The target was hydroxyacylglutathione hydrolase from Actinomycetes: MKQVLSDLYETRTDSPFPGLTTHAYLWTPANILFYSPASEADFDGLDRLGGVTHHYLSHRDEAGPMLARIAERFESTLHAPAGDLADITRHAHVDVPVTGRYTDTNGVEIIPTPGHSPGSVCYLVPGAEGRYLFTGDTLVRTEQGGWWAGYIDSFHTSSDAEKIAESLRTLAELSPDVLISSAFQGDSAVHRIEPAHWRGHIAHAIAGLPTAART

The starting design was a 64-residue minibinder: MSDEDLDVFSPEVKSYIKELLEKHGGRYDVVIERLVEKAKKLSNPNSVEAFKKLIKDYVDDLFR

Co-folded model of the target and the binder:
């Protein structure tokens, strides 16, 4: 496991496609794993860091055969979006279906951001180095230094784009210090945010959606 | 996606697509299926390198 913040560790880089990377993240104060690793390669590292008590998914694309392996190895509770349960439960039992906006007993704020998937959520975490916003695939920094809104033109509809834009406006009201996506194009998806630039990053992501006139 | 759905590609490209499907364990099957459909419509690439370029161009377009 790579230490990326004082209380946050990153799994090895996986590359499902040329130009795309994925990671999962362990937040050590509550032993929460955000997202899914692509293999068991970091399981011993996760054990050395205190194991996985809770496993949080941001959306259905993070589900797969690894869900059952994580639950078996760590006896972790799986937290997953209620709007994506049909797809996620094909792979594992979900212990805590999350719905609505609230702060849970681990101090994690659950923020519904539908659009990339029906149940997509962001997690806002009170980290040692500030407020960590786990965005999944809802907001992703690009290699060129821009921001992608999680819109896939061959898959999503104009209705999905409208939902993504509304979800990004919800995120614009936050003040994250660090942004951590599931998908990226490099070795680490951990990005420090200057507060004065946050709304500009959101505006950039919205401008990339197919109907700028809708805004 | 069936094995026969890939018969329009060269054996080399077909083998590469099957590796992608096995490696990712279903996590990105929808994206891979869309890439395959796009490749069939556009140019039906004859080499793994040409198919990888189509993937990279598609991924770069996602992040545009």
């Amino acid at each position: 496991m790579k230490q990326v913040l004082s209380d946050l560790y990153e799994t090895r880089t996986d590359s499902p496609f040329p130009g795309l990377t994925t990671h999962a993240y362990l937040w050590t104060p509550a032993n929460i794993l955000f997202y899914s690793p692509a293999s068991e390669a970091d399981f011993d590292g996760l054990d050395r860091l205190g194991g996985v008590t809770h496993h949080y998914l941001s959306h259905r694309d993070e589900a797969g055969p690894m869900l059952a392996r994580i639950a078996e190895r760590f006896e972790s509770t799986l937290h997953a979006p209620a709007g994506d349960l049909a797809d996620i439960t094909r792979h594992a039992h979900v212990d805590v279906p999350v719905t609505g906006r609230y702060t849970d007993t681990n101090g994690v704020e659950i923020i519904p951001t539908p659009g990339h998937s029906p149940g997509s959520v962001c997690y806002l975490v009170p980290g040692a180095e500030g407020r960590y916003l786990f965005t999944g695939d809802t907001l992703v920094r690009t290699e060129q230094g821009g921001w992608w809104a999680g819109y896939i033109d061959s898959f999503h509809t104009s209705s999905d784009a409208e939902k993504i834009a509304e979800s990004l406006r919800t995120l614009a009201e936050l003040s994250p210090d660090v942004l951590i996506s599931s998908a990226f194009q490099g070795d680490s998806a951990v990005h420090r945010i200057e507060p004065a630039h946050w709304r500009g990053h959101i505006a950039h992501a919205i401008a990339g959606l197919p109907t700028a006139a809708r805004t | 996606m069936s094995d026969e759905d890939l018969d329009v590609f060269s054996p080399e490209v077909k083998s590469y697509i099957k590796e992608l499907l096995e490696k990712h364990g279903g996590r990105y099957d929808v994206v891979i299926e869309r890439l395959v459909e796009k490749a069939k419509k556009l140019s039906n690439p004859n080499s793994v390198e040409a198919f990888k370029k189509l993937i990279k161009d598609y991924v770069d377009d996602l992040f545009r």

The site spanned several target loops. Binder helices 3 and 4 surrounded target F17 with V31, I32, L35, I55 and V59, while V30 and R34 lay against target F155. Near the binder's C terminus, L62 met target W148 and I152, and F63 rested among target L20, V140, T142, W148 and Q185. All structures and binding outcomes described here were predicted by computer, and none was measured.

The predicted effect of L62->Y, in binder helix 4, was a large improvement in binding. The tyrosine kept leucine's contact with target I152, gave up W148, and reached target L20, H116 and D137, forming a hydrogen bond to D137. A longer side chain with a donor at its tip probably suited this carboxylate, which leucine could not satisfy. This variant became the parent sequence, the best design so far and the basis for further mutations.

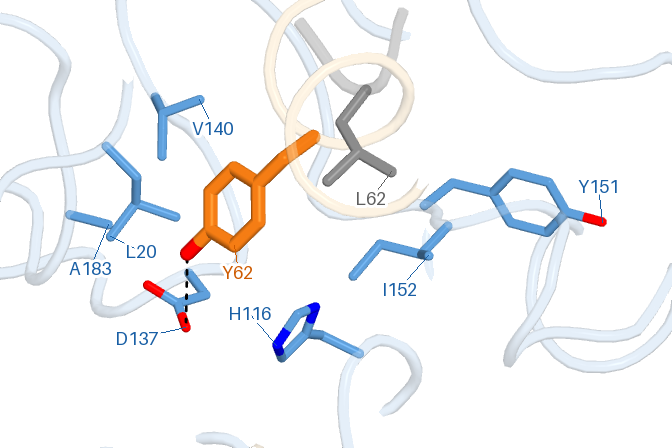
L62->Y is shown near target L20, H116, D137 and I152, with the old side chain gray, the new one orange and target residues blue. The close-ups each come from a single predicted structure, whose polar contacts are dashed; the text goes by what most predictions agree on, which may be fewer bonds.

With binder mutations L20->P and H24->F, the modelled complex seemed more loosely bound than with the parent sequence. Position 20 lost a glancing contact with target P16, and loop residue 24 exchanged a hydrogen bond to target D14 for wider packing against S15, P16 and A38. Proline may have disturbed helix 2, but its effect could not be separated from that of the phenylalanine.

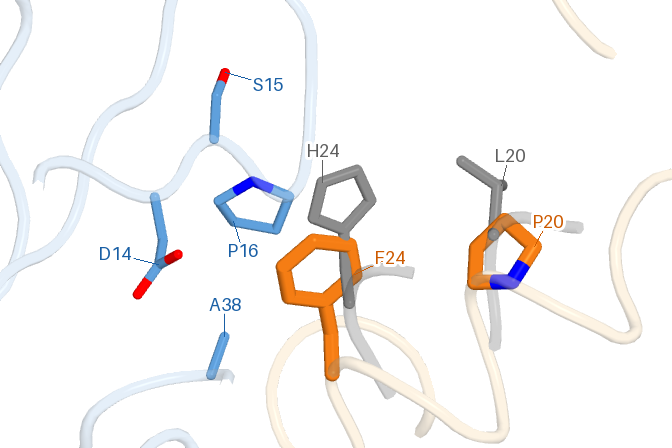
H24->F and L20->P are shown with target D14, S15, P16 and A38.

In the I55->N variant, predicted recognition of the target was far poorer. The isoleucine, in helix 4, had rested against target F17, and a polar amide would plausibly be a poor partner for that ring. The variant could not be placed reliably on the target, so its new contacts remained unknown.

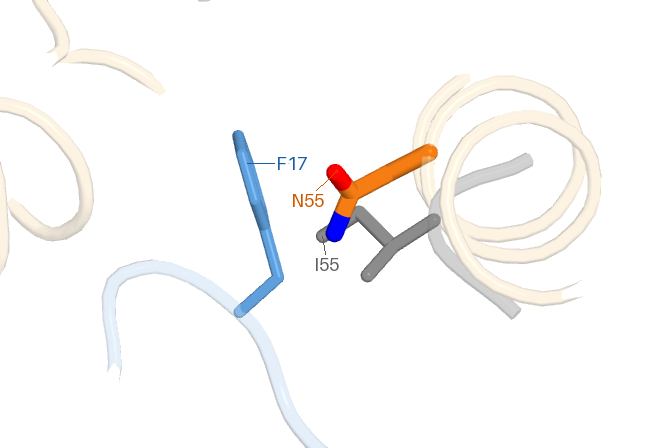
I55->N is shown beside target F17.

Applied to binder helix 4, D61->K was predicted to be highly detrimental to binding. The aspartate had touched target I152 and D153 and hydrogen-bonded to the D153 backbone, despite the neighboring negative charges. Lysine replaced this arrangement with a salt bridge to D153. Complementary charge apparently did not make up for the original fit.

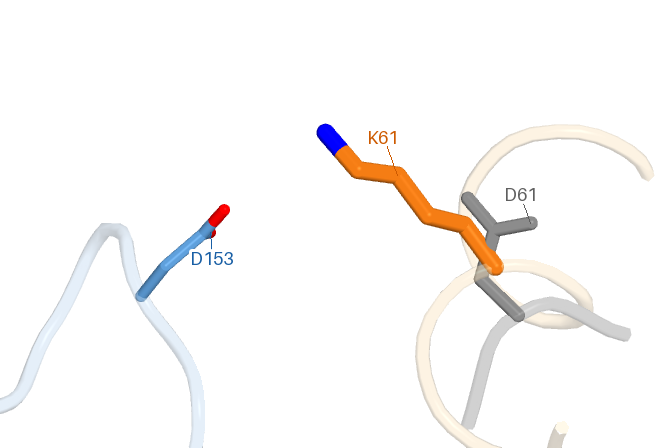
Binder D61->K is shown near target D153, with the old binder laid onto the new pose.

Judged against the parent sequence, R34->P in helix 3 reduced computed binding. Proline kept the contact with target F155 and removed a positive charge close to target R60, but the backbone hydrogen bond from binder G26 to target M66 disappeared. Lacking an amide hydrogen, proline may have distorted the helix.

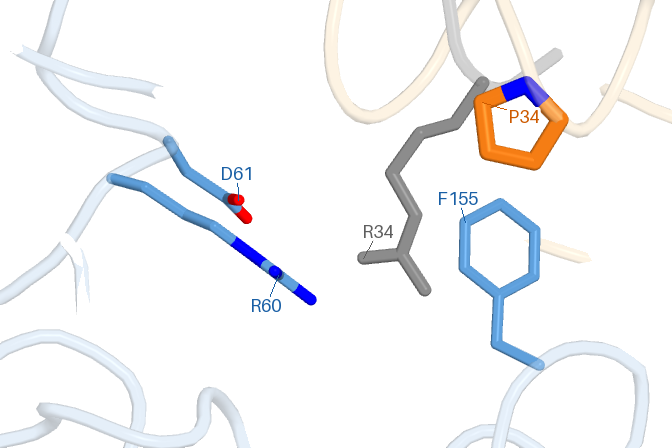
R34->P is shown with target R60, D61 and F155.

With R34->Y, the predicted complex also seemed more loosely bound. Tyrosine lay against target S154 instead of F155, and binder H24 and G26 lost their hydrogen bonds to target D14 and M66. In neither variant was removing the charge near target R60 enough to help.

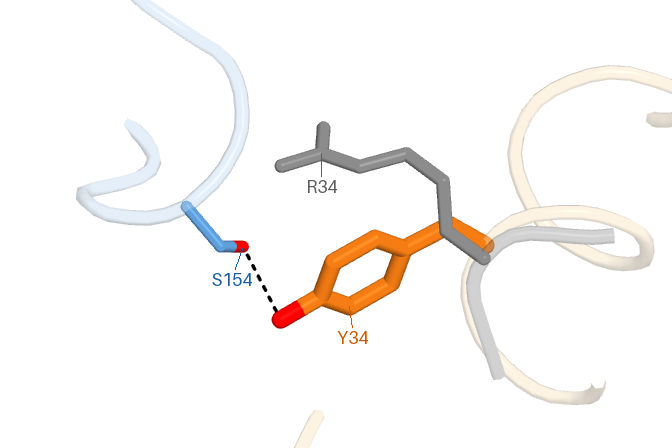
R34->Y is shown near target S154, with the old binder superimposed on the new pose.

In the variant combining R27->L and R34->D, both in helix 3, predicted recognition was intact, though no better. Leucine retained target A38 and E62 but lost arginine's hydrogen bonds to target S182 and the S36 backbone. Aspartate stayed against target F155. New contacts from binder Y28 to target L20 and D61 may have offset the losses. Neither mutation was kept.

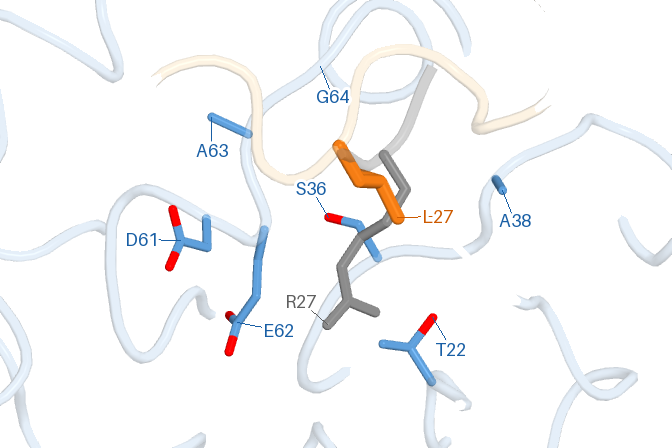
R27->L is shown with target T22, S36, A38 and E62.

Together, G26->I and E33->Q were predicted to be detrimental to binding. In the loop before helix 3, isoleucine touched target M66 but lacked glycine's backbone hydrogen bond to it. Within the helix, glutamine turned a salt bridge with target R90 into a hydrogen bond. Either change could have accounted for the decline.

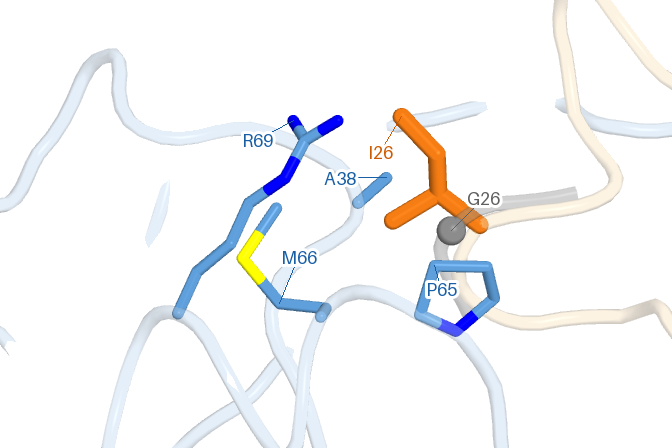
G26->I is shown with target A38, P65, M66 and R69.

The computed effect of binder mutation D61->L was a reduction in binding. Leucine still touched target D153, but lost the hydrogen bond to its backbone and the contact with I152. Lysine had lost the same interactions, suggesting that they were worth more than relief from charge repulsion.

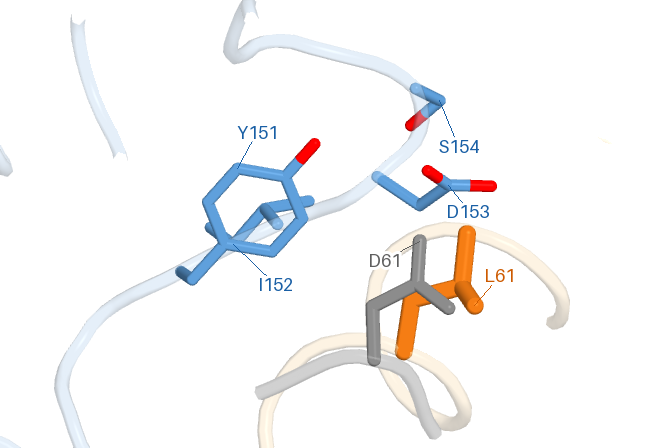
Binder D61->L is shown with target Y151, I152, D153 and S154.

With I55->V, the modelled complex seemed about as tightly bound, and the parent sequence was retained. Valine, like isoleucine, lay against target F17. Set beside the asparagine result, this suggested that hydrophobic character mattered more here than one methylene group.

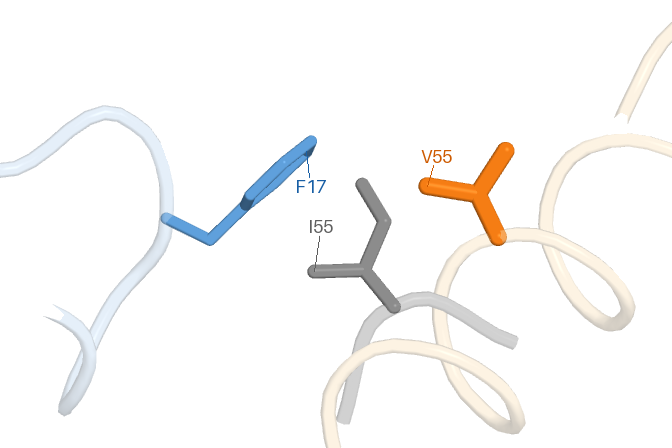
I55->V is shown beside target F17.

When binder mutations R27->L and D61->L were combined, predicted recognition was poorer. Position 27 again lost its hydrogen bonds to target S36 and S182, and position 61 its bond to the target D153 backbone. Binder Y28 gained contacts, but the outcome resembled that of D61->L alone.

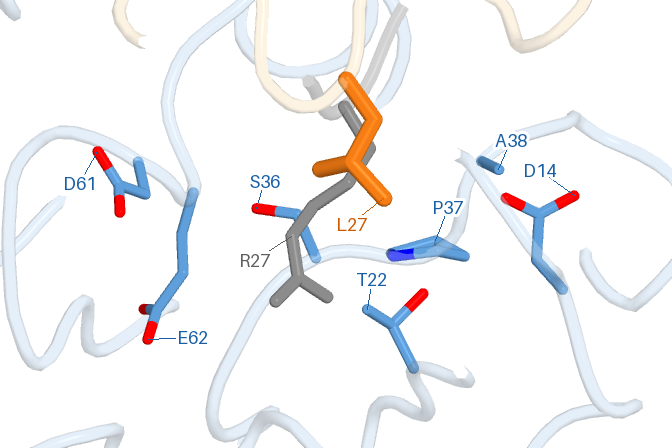
R27->L is shown with target T22, S36, P37, A38 and E62.

Applied to helix 3, K38->V was predicted to be beneficial for binding. Lysine had touched target F155 and hydrogen-bonded to the S154 backbone, whereas valine packed against both residues. A compact nonpolar group may have fitted this loop at less cost than a flexible, charged one. The variant, carrying Y62 and V38, became the parent sequence.

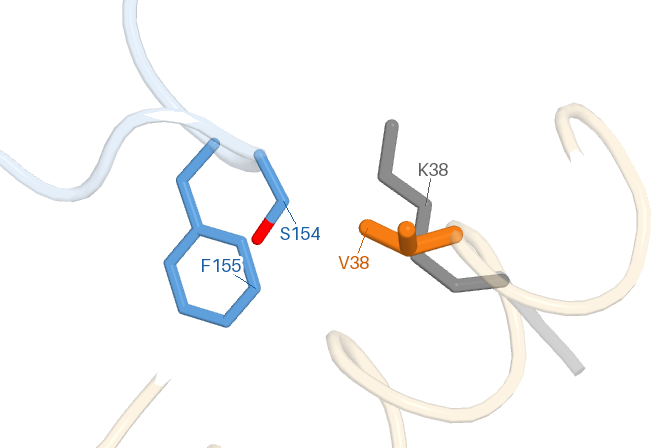
K38->V is shown with target S154 and F155.

Judged against this new parent sequence, the effect of H24->F on predicted binding was neutral. Histidine and phenylalanine both lay against target P16, so either ring seemed able to cover the proline. The mutation was not carried forward.

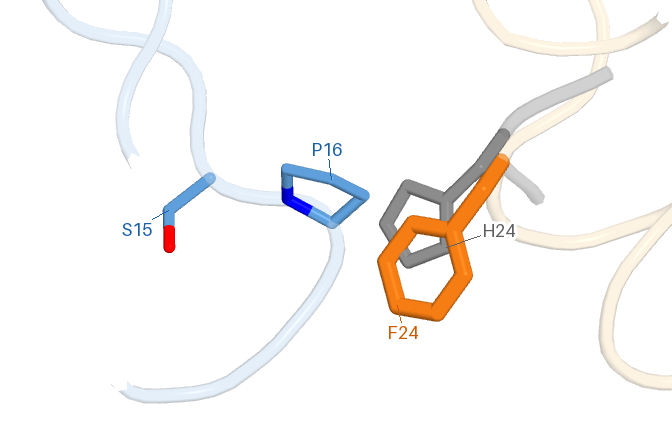
H24->F is shown with target S15 and P16.

With V13->L and Y62->K, the modelled complex seemed more tightly bound. Lysine gave up tyrosine's packing against target H116, I152 and A183, touched target L20, and replaced the hydrogen bond to D137 with a salt bridge. Position 13, in helix 2, made no lasting target contact before or after. The ion pair was the more visible explanation, although an effect of L13 on the binder's fold could not be excluded. Both mutations entered the parent sequence.

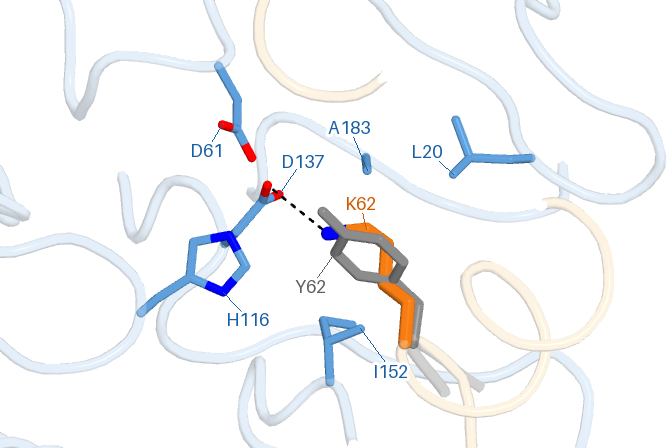
Y62->K is shown with target L20, H116, D137, I152 and A183.

In the variant bearing V59->M and R64->K, predicted recognition was poorer. Methionine, in helix 4, kept valine's contacts with target F17 and L20 but lost G19. The terminal lysine preserved the salt bridge to target D153, but not the packing and backbone hydrogen bond that R64 had made with target W148. Either loss, or both, may have mattered.

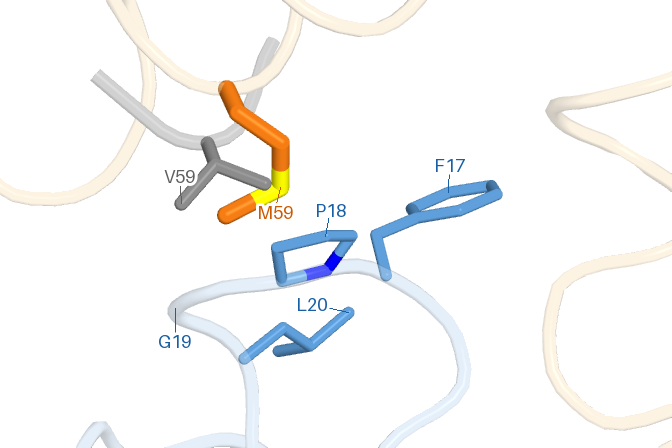
V59->M is shown with target F17, P18, G19 and L20.

In the binder's C-terminal tail, F63->V was predicted to be highly detrimental to binding. Phenylalanine had touched target L20, V140, T142, A183, F184 and Q185, of which valine reached only Q185. The smaller side chain most likely left this largely nonpolar pocket unfilled.

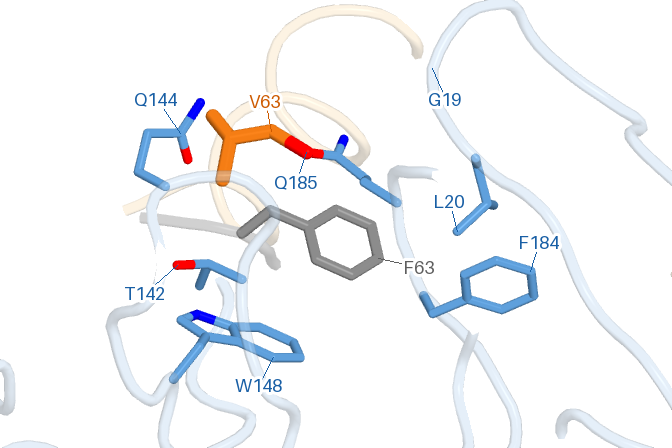
F63->V is shown with target L20, T142, W148, F184 and Q185.

The joint effect of H24->Y and L35->F on computed binding was neutral. Tyrosine stayed against target P16 and hydrogen-bonded to its backbone instead of to target D14. In helix 3, phenylalanine touched target F17 and F155 as leucine had. The larger side chains seemed to offer no net advantage, and the parent sequence stood.

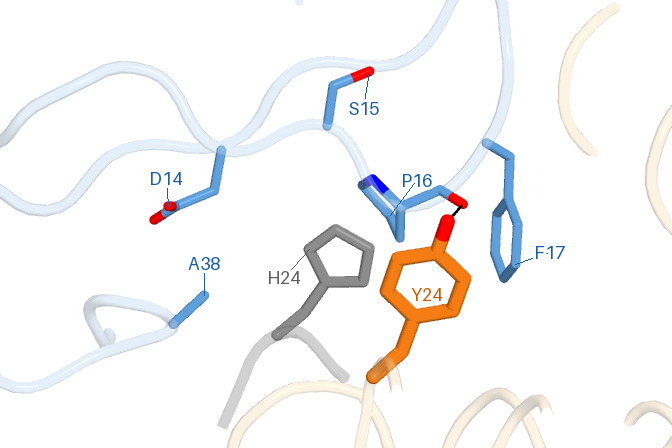
H24->Y is shown with target D14, S15, P16 and F17.

The best design overall carried V13->L, K38->V and L62->K, the last reached by way of tyrosine. Its interface was modelled with confidence, and its predicted binding was far better than that of the starting design.

Its sequence was: MSDEDLDVFSPELKSYIKELLEKHGGRYDVVIERLVEVAKKLSNPNSVEAFKKLIKDYVDDKFR

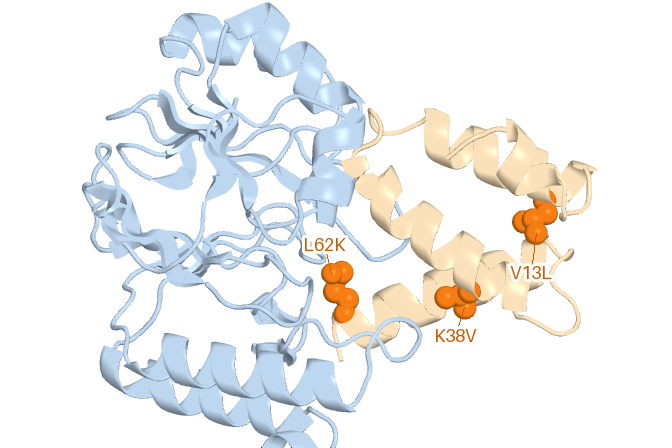
The final complex is shown with the target pale blue, the binder pale orange and the side chains that differ from the start as orange spheres.

Taken together, the predictions favored a nonpolar binder face around target F17 and F155, built from V31, I32, L35, Y58 and V59, with valine at 38 and isoleucine or valine at 55. They also favored a large hydrophobic ring at binder position 63, in the pocket by target V140 and F184. Position 62 did best with a long side chain offering a hydrogen bond or positive charge to target D137, although lysine was seen only alongside L13. Aspartate was preferred at binder position 61, against the target D153 backbone, while position 24 accepted several kinds of ring over target P16.

The predictions argued against a polar residue such as asparagine at 55, a small one at 63, and proline or tyrosine at 34. They also gave no reward for simply removing a like charge at 34 or 61. Paired mutations offered weaker grounds for keeping binder L20, G26, E33, V59 and R64.